Target, dihydroorotate dehydrogenase from Robiginitomaculum sp.: MDDVIYRLMDQQSWLEAKRTGMFSGSADDKRDGFIHFSTAATVRETARRYYADIPDLMLISVAVKDIEGHLKWEPSRGGVLFPHLYAPLSVSSIQTEQLLDRLENGHNFGPQIP

Starting antibody Fv, with heavy (HC) and light (LC) chains each numbered sequentially: VH: EVKLEESGGGLVQPGGSMKLSCAASGFTFSDANIDWVRQSPEKGLEWVAEIIIFAGKLAIHYAESVKGRFTVSRDDSKSSVYLQMNSLRAEDTGIYYCSGHPKFYWGQGTLVTVSA VL: QVVLTQSPGIMSASPGEKVTITCSASSSVSNMYWFQQKPGTSPKLWIYSTSNLASGVPARFRGSGSGTSYSLTISRMEAEDAATYYCQQIGGSSVTFGGGTKLEIK

Modelled complex:
């Protein structure tokens, strides 16, 4: 059971969200009709697949219990269940935010994700 | 309920100084994003400065027109944000609002008049 | 910084008319925000993230646009819609507002 889920985005997108108090989703999220999240098990692969060339990458965490009323777990790549948020994300609901260091072979997530 | 209240406005001479306060209630202040926005007949709404928590750190940004003259600060024990205005000019005249996170709440404004 | 140019600066509309107010950005922005202000009051958030109506905003309002061209549309003007409308962008290193559009009822 995942207690905490994660969202990646570029630094500027997060700054805009901080300025408004609300993250309404990326272009891909808006196309799909929900905000994509990752789990502790999937977030590093998501960064490698889709964010490898983003130098200033933000990692945002949210406690599942704080958004579960609009959260659905749905199959995605490889048939694995991924958390999808069917509402805007309130900035006041996040647990942590950090800027990941860019290394030669990817982003450094540090020790905070099991 | 969210509540923002500006104070400290008044009449000041060019080159003078003034400090505005924004008292906040009804939300978690330690995580708050607070902006200063001013309004004049000549320029309409003009963003002045912000103070936010970003990536675990306090970040403060200023409009180019006020950099070096204005300083934003916060006092969490009083749930307040301050705007210290120095080297005031006639073009700084206007109603000064604070606006809080989320960007749905504005105070009532406080008038600053810079006139000889 | 991104300069926002609103058009028109002032306009009048009769009840029931369609109203369109535009906001042009000097460079591409990700979203546009709109505020309504009536005399003697503070601005109110009206439309956020380009197309989302703020709480309590009537369904006759619509926001649209992308890139450098954005608009606020009222499908059928009502007397209470008379106000000044400001667009705002909040991306990048600074925040900027448009010059405002004063909308009057005929």
């Amino acid at each position: 059971m995942d207690d905490v889920i994660y969202r990646l985005m570029d630094q500027q997108s997060w700054l805009e969200a901080k300025r408004t108090g609300m993250f309404s989703g990326s272009a891909d999220d808006k196309r799909d009709g929900f905000i994509h999240f990752s789990t502790a098990a999937t977030v590093r692969e998501t960064a490698r697949r889709y964010y490898a060339d983003i130098p200033d990458l933000m990692l945002i965490s949210v406690a599942v219990k704080d958004i579960e009323g609009h959260l659905k777990w749905e199959p995605s790549r490889g048939g694995v269940l991924f958390p999808h948020l069917y509402a805007p994300l309130s900035v006041s609901s996040i647990q942590t935010e950090q800027l990941l260091d860019r290394l030669e072979n990817g982003h450094n997530f540090g020790p905070q994700i099991p | 309920e969210v509540k923002l209240e500006e104070s400290g406005g008044g009449l000041v001479q060019p080159g003078g100084s003034m400090k505005l306060s924004c008292a906040a209630s009804g939300f978690t202040f330690s995580d708050a994003n607070i902006d200063w926005v001013r309004q004049s007949p000549e320029k309409g709404l003009e963003w002045v400065a912000e103070i936010i928590i970003f990536a675990g750190k306090l970040a403060i940004h200023y409009a180019e027109s006020v950099k070096g003259r204005f300083t934003v600060s916060r006092d969490d024990s009083k749930s307040s944000v301050y705007l210290q205005m120095n080297s005031l000019r006639a073009e700084d005249t206007g109603i000064y609002y604070c606006s809080g996170h989320p960007k749905f709440y504005w105070g009532q404004g406080t008038l600053v008049t810079v006139s000889a | 910084q991104v300069v926002l140019t609103q058009s028109p600066g002032i306009m009048s509309a009769s009840p029931g008319e369609k109203v369109t107010i535009t906001c042009s950005a000097s460079s591409s922005v990700s979203n546009m925000y709109w505020f309504q202000q009536k005399p003697g009051t503070s601005p109110k958030l009206w439309i956020y993230s380009t197309s989302n109506l703020a709480s309590g905003v009537p369904a006759r309002f619509r926001g649209s646009g992308s890139g450098t061209s954005y608009s606020l549309t009222i499908s059928r003007m009502e007397a209470e819609d008379a106000a000044t409308y400001y667009c705002q962008q909040i991306g990048g290193s600074s925040v900027t507002f448009g010059g405002g559009t004063k909308l009057e009822i005929k």

Structures and binding outcomes alike are computed predictions, and none has been measured.

## Round 1

HC Ala55Pro/Lys103Phe with LC Ser30Leu/Ile90Glu is predicted to be strongly unfavorable for binding. No reliable complex emerges. In the starting design, which remains the incumbent, the backbone of HC Ala55 hydrogen-bonds to target Glu97, and LC Ile90 rests against target Glu16, Arg19 and Thr20. Proline lacks a backbone NH, and glutamate could repel Glu16, but neither effect is isolated.

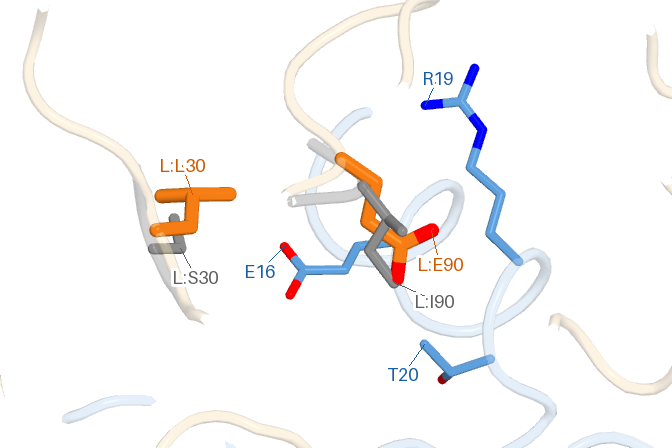
LC Ile90Glu/Ser30Leu on the earlier pose near target Glu16, Arg19 and Thr20, with old side chains gray, new ones orange and target residues blue. Dashes in these pictures mark polar contacts in a single prediction; the description keeps to bonds found in a majority of the models.

## Round 2

The HC Asn33Asp and LC Ser30Thr/Ser49Gly/Val95Ala variant shows much poorer predicted binding. Its placement is unresolved. The mutations alter HC Asn33, which hydrogen-bonds to the backbone of target Lys18, remove the LC Ser49 hydroxyl that bonds to target Ser24, and shorten LC Val95 beside target Arg19. These modest changes may add up.

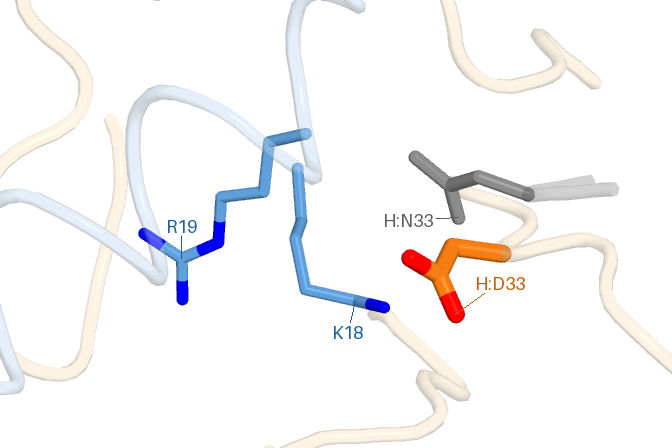
HC Asn33Asp with target Lys18 and Arg19.

## Round 3

HC Ile53Leu with LC Tyr33Val/Gly92Ala/Ser93Gly is set against the incumbent, and its predicted binding is far inferior. The variant has no dependable pose. LC Tyr33 hydrogen-bonds to target Glu16 and lies against Thr20, and valine has neither its reach nor its hydroxyl. HC Ile53 and LC Gly92 bond through their backbones to target Lys18 and Arg19, respectively, so their replacement is harder to interpret.

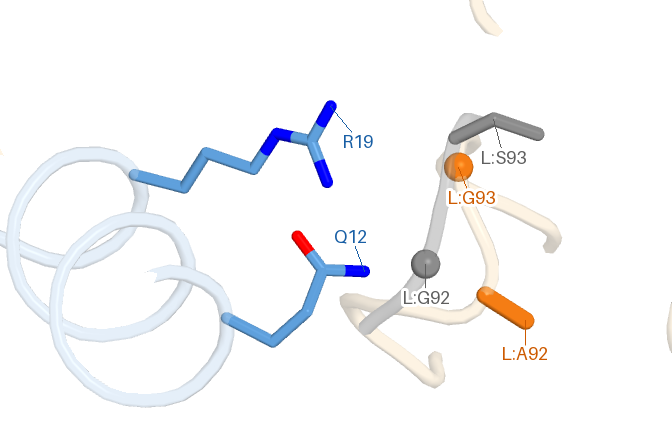
LC Gly92Ala/Ser93Gly on the earlier pose near target Gln12 and Arg19.

## Round 4

LC Ser30Tyr/Ile90Phe is expected to make the binder far superior to the incumbent. In CDR-L1, Ser30 only grazes target Glu16, whereas the longer tyrosine hydrogen-bonds to target Asp10 and leans on Gln12. In CDR-L3, Phe90 keeps the backbone bond to target Arg19 and the packing against Arg19 and Thr20, while LC Gly91 gains a backbone bond to target Gln12. The gain probably reflects this added hold around the start of the target helix. Both mutations are carried forward.

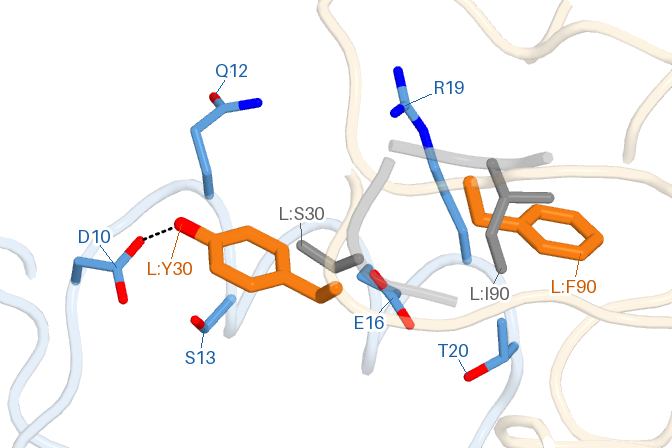
LC Ile90Phe/Ser30Tyr with target Asp10, Gln12, Glu16, Arg19 and Thr20.

## Round 5

With LC Tyr33Arg/Ser49Phe in place, the binder is predicted to bind much worse. No credible pose is found. Arginine could pair with target Glu16, the hydrogen-bond partner of LC Tyr33, but would bring positive charge toward target Arg19. Phenylalanine replaces the LC Ser49 hydroxyl that bonds to target Ser24 with a bulky ring. Either could be responsible.

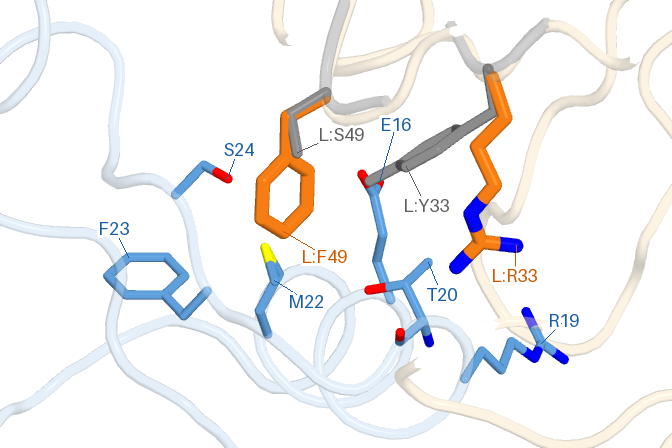
LC Ser49Phe/Tyr33Arg on the earlier pose near target Glu16, Arg19 and Ser24.

## Round 6

HC Phe54Tyr/Pro102Ile is computed to be unfavorable for binding. In CDR-H2, Phe54 occupies a largely nonpolar patch formed by target Gln11, Trp14, Leu15, Lys18 and Met58. Tyrosine instead hydrogen-bonds to target Lys18 and Glu97 and lies against Val91 and Ile94, while HC Ile102 contacts target Thr20 rather than Gly21.

The pose shifts, and HC Lys57 gains a salt bridge to target Glu97, but HC Ile53, Ala55 and His101 lose their hydrogen bonds to target Lys18, Glu97 and Arg19, respectively. The new polar contacts apparently fail to repay these losses.

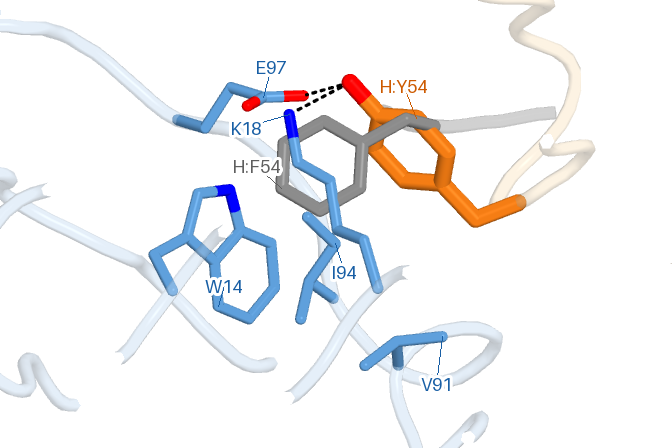
HC Phe54Tyr, with the old binder overlaid on the new pose, near target Trp14, Lys18, Val91, Ile94 and Glu97.

## Round 7

The HC Pro102Glu and LC Tyr33Phe variant shows far poorer modelled binding. It cannot be placed with confidence. Phenylalanine keeps the ring of LC Tyr33 but lacks the hydroxyl for bonding to target Glu16. Glutamate puts a flexible, charged residue where the rigid proline of CDR-H3 meets target Gly21. The two costs cannot be separated.

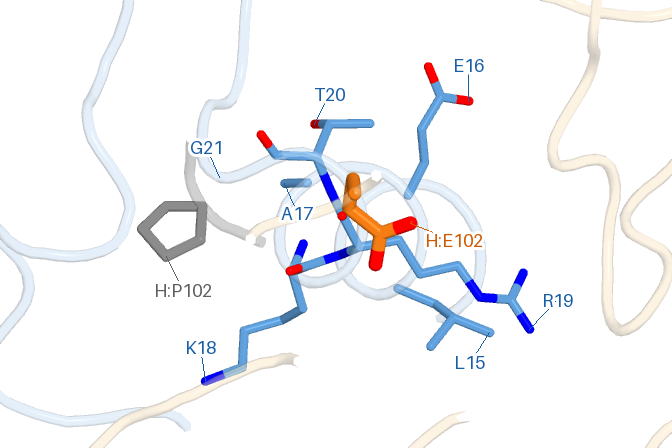
HC Pro102Glu on the earlier pose near target Arg19, Thr20 and Gly21.

## Round 8

When HC Thr28Asn/Ile53Leu/Phe54Leu with LC Gly92Ile is compared with the incumbent, its predicted binding is superior. LC Ile92 adds a nonpolar side chain against target Gln11 and Leu15, and its backbone bonds to Gln12 instead of Arg19. HC Leu54 covers less than phenylalanine but retains target Gln11 and Met58. HC Leu53 preserves the backbone bond to target Lys18, and HC position 28 has no lasting contact before or after.

Target Arg19 gains a salt bridge from HC Asp35, and its hydrogen bond with HC His101 moves from its backbone to its side chain. Together with the new packing, this may outweigh the lost bonds from HC Asn33 to target Lys18 and from LC Asn31 to target Lys30. All four mutations are kept, with no single one credited.

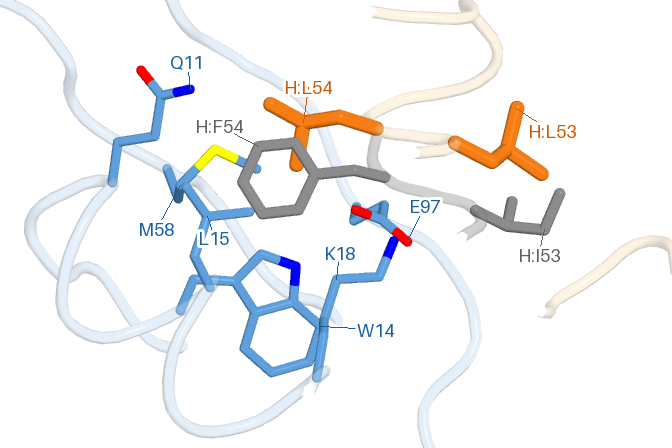
HC Phe54Leu/Ile53Leu with target Gln11, Trp14, Leu15, Lys18, Met58 and Glu97.

## Round 9

LC Phe90Ile/Ile92Thr is expected to leave the binder far inferior to the incumbent. Phe90, which by now bonds through its backbone to target Gln12 and covers Glu16 and Arg19, gives way to an isoleucine that retains only Arg19. The more polar Thr92 lies against target Gln12 but loses Gln11, Leu15 and the backbone bond. HC Asp35, His101 and Phe104 also lose interactions with target Arg19, suggesting that CDR-L3 bulk helps align both chains on the helix.

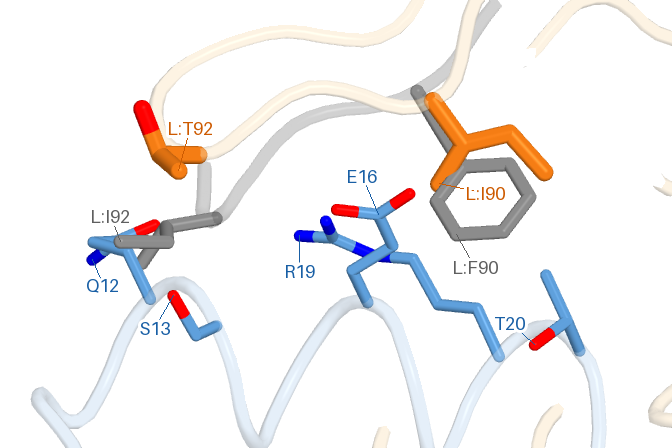
LC Phe90Ile/Ile92Thr, with the old binder overlaid on the new pose, near target Gln12, Glu16 and Arg19.

## Round 10

Carrying LC Tyr33Leu/Phe90Asn, the binder is predicted to bind far worse. No trustworthy complex results. Both original rings rest on target Glu16, with LC Tyr33 also hydrogen-bonding to it. Leucine cannot make that bond, and asparagine offers little nonpolar surface, so the pair probably strips much of the cover from this face of the helix.

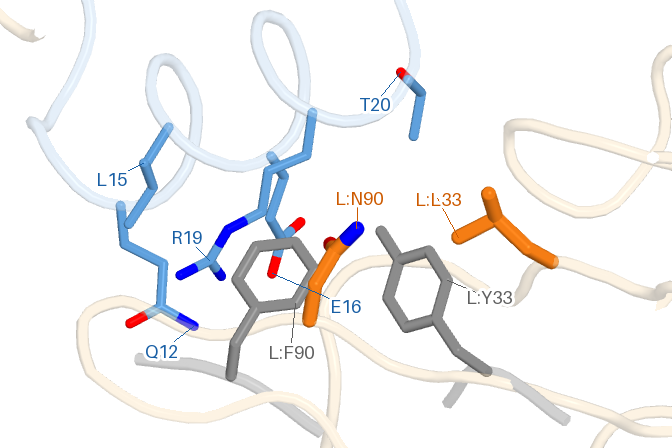
LC Phe90Asn/Tyr33Leu with target Gln12, Glu16 and Arg19.

## Round 11

HC Asn33Ile/Ile34Val is predicted to be favorable for binding. In CDR-H1, Asn33 has only a marginal contact with target Lys18, whereas isoleucine packs against target Arg19. Arginine has a hydrocarbon stem beneath its charged tip, which can suit a nonpolar neighbor. HC position 34 stays clear of the target, though an indirect effect is possible. LC Ile92 loses target Leu15, but the variant becomes the incumbent.

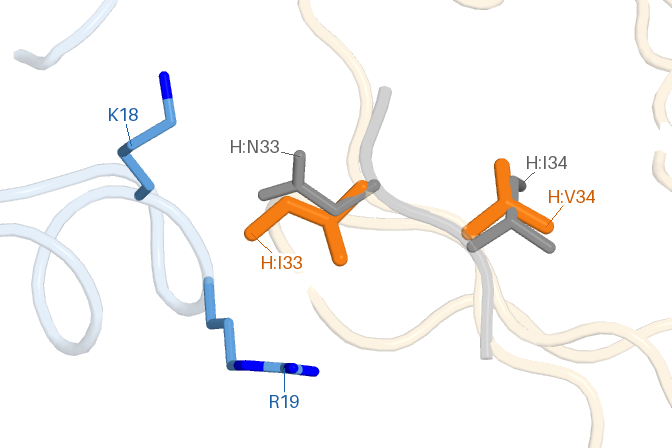
HC Asn33Ile/Ile34Val with target Lys18 and Arg19.

## Round 12

The HC Ile33Asp/Pro102Ala variant shows much poorer computed binding. Despite its complementary charge, Asp33 scarcely reaches target Arg19, and Ala102 contacts Arg19 rather than Gly21. Arg19 also loses its salt bridge with HC Asp35 and its hydrogen bond with HC His101. An added acid thus seems a poor substitute for well-placed packing, although losing the proline may also matter.

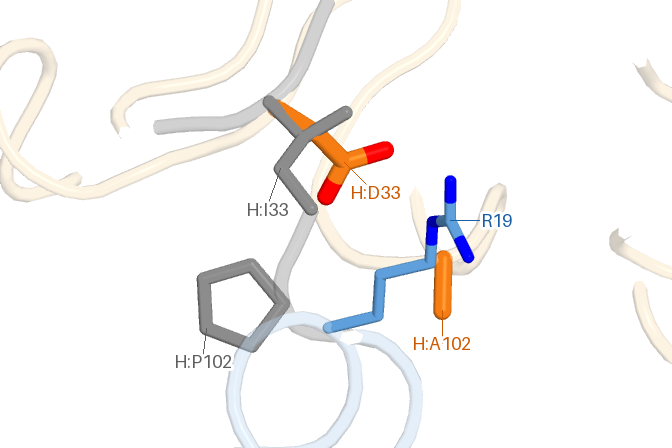
HC Pro102Ala/Ile33Asp, with the old binder overlaid on the new pose, near target Arg19.

## Round 13

Set against the incumbent, HC His101Gln/Pro102Asp has far inferior predicted binding. His101 both hydrogen-bonds to and lies against target Arg19, which glutamine merely brushes. Asp102 trades target Gly21 for Arg19 without forming a salt bridge. HC Lys103 loses its backbone bond to target Arg19 and HC Phe104 its packing there, consistent with a disturbed CDR-H3 shape.

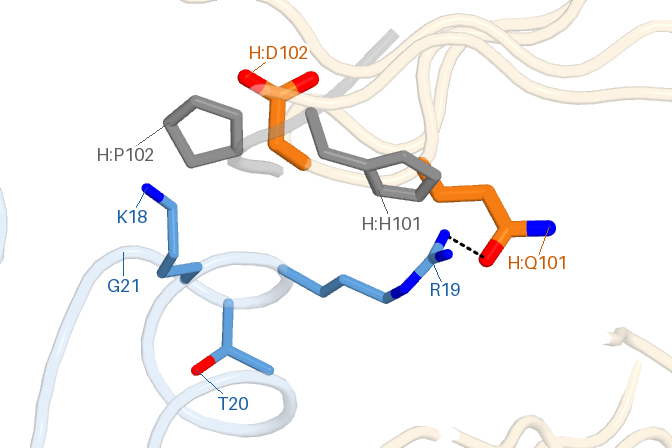
HC Pro102Asp/His101Gln with target Lys18, Arg19, Thr20 and Gly21.

## Round 14

HC Ile33Leu/Leu54Val is expected to make the binder inferior to the incumbent. Leu33 still rests on target Arg19. Leu54, however, sits against target Gln11, Lys18 and Met58, while the shorter valine only skims Lys18, Met58 and Glu97. Underfilling this patch is the likelier cause.

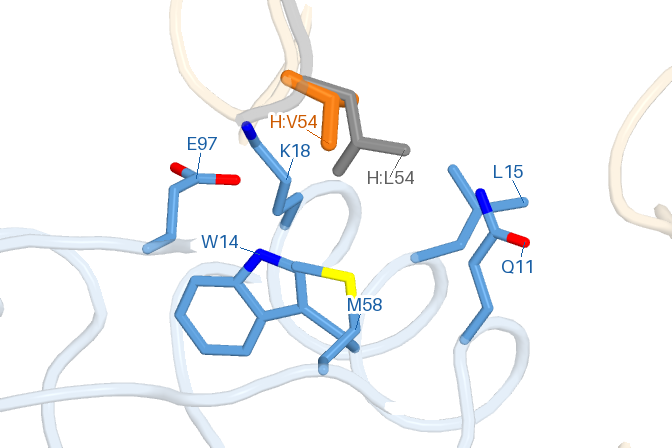
HC Leu54Val with target Gln11, Lys18, Met58 and Glu97.

## Round 15

With HC Ile33Phe and LC Tyr33Arg, the binder is predicted to bind much worse. HC Phe33 contacts target Lys18 as well as Arg19. LC Arg33 forms a salt bridge with target Glu16, but its charge lies close to target Arg19. LC Asn31 and Tyr30 lose their hydrogen bonds to target Glu16 and Asp10, respectively. Repulsion and these lost bonds probably outweigh the new ion pair.

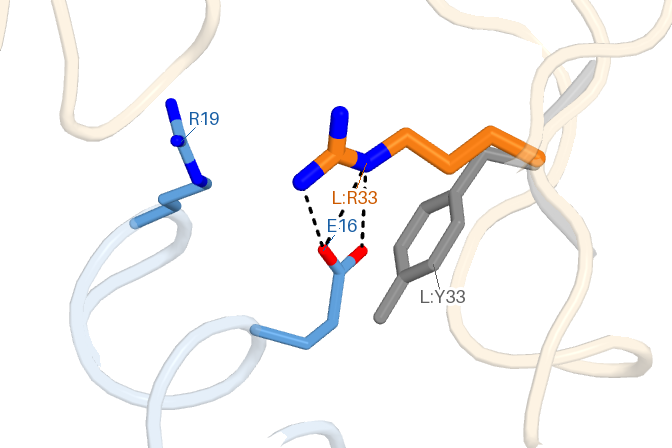
LC Tyr33Arg, with the old binder overlaid on the new pose, near target Glu16 and Arg19.

## Final design and target preferences

The best design is that of round 11, carrying HC Thr28Asn/Asn33Ile/Ile34Val/Ile53Leu/Phe54Leu and LC Ser30Tyr/Ile90Phe/Gly92Ile. Its interface is confidently modelled, and its predicted binding is far better than the starting design's.

Final sequence: VH: EVKLEESGGGLVQPGGSMKLSCAASGFNFSDAIVDWVRQSPEKGLEWVAEIILLAGKLAIHYAESVKGRFTVSRDDSKSSVYLQMNSLRAEDTGIYYCSGHPKFYWGQGTLVTVSA VL: QVVLTQSPGIMSASPGEKVTITCSASSSVYNMYWFQQKPGTSPKLWIYSTSNLASGVPARFRGSGSGTSYSLTISRMEAEDAATYYCQQFGISSVTFGGGTKLEIK

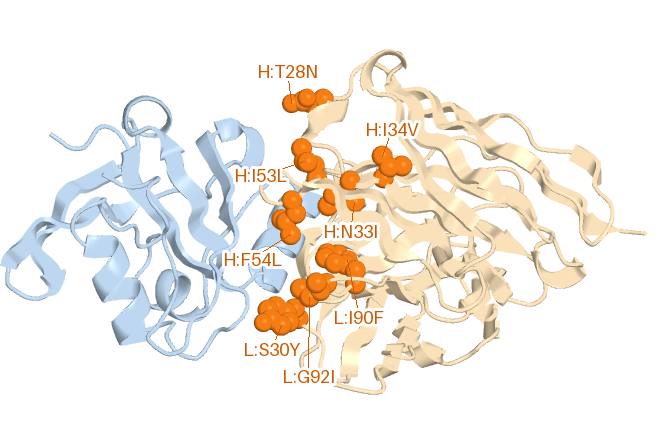
The final complex, with the target pale blue, the binder pale orange and side chains that differ from the start as orange spheres.

The predictions favor a binder that grips the target helix from Gln11 to Thr20 and encloses Arg19. That arginine takes salt bridges from HC Asp35 and Glu50, hydrogen bonds from HC His101 and the Lys103 backbone, and nonpolar cover from HC Ile33, HC Phe104 and LC Phe90. Target Glu16 is best served by neutral donors, LC Asn31 and Tyr33. Target Asp10, Gln11 and Gln12 suit a long hydrogen-bonding aromatic at LC 30 and a nonpolar side chain at LC 92. The patch around target Met58 favors leucine or phenylalanine at HC 54, flanked by backbone bonds to target Lys18 and Glu97.

The predictions disfavor positive charge or further acids near target Arg19, smaller or more polar residues at LC 90, LC 92 and HC 54 than those of the final design, and any replacement tried for LC Tyr33 or HC Pro102. Because mutations always come in combination, these preferences remain inferences.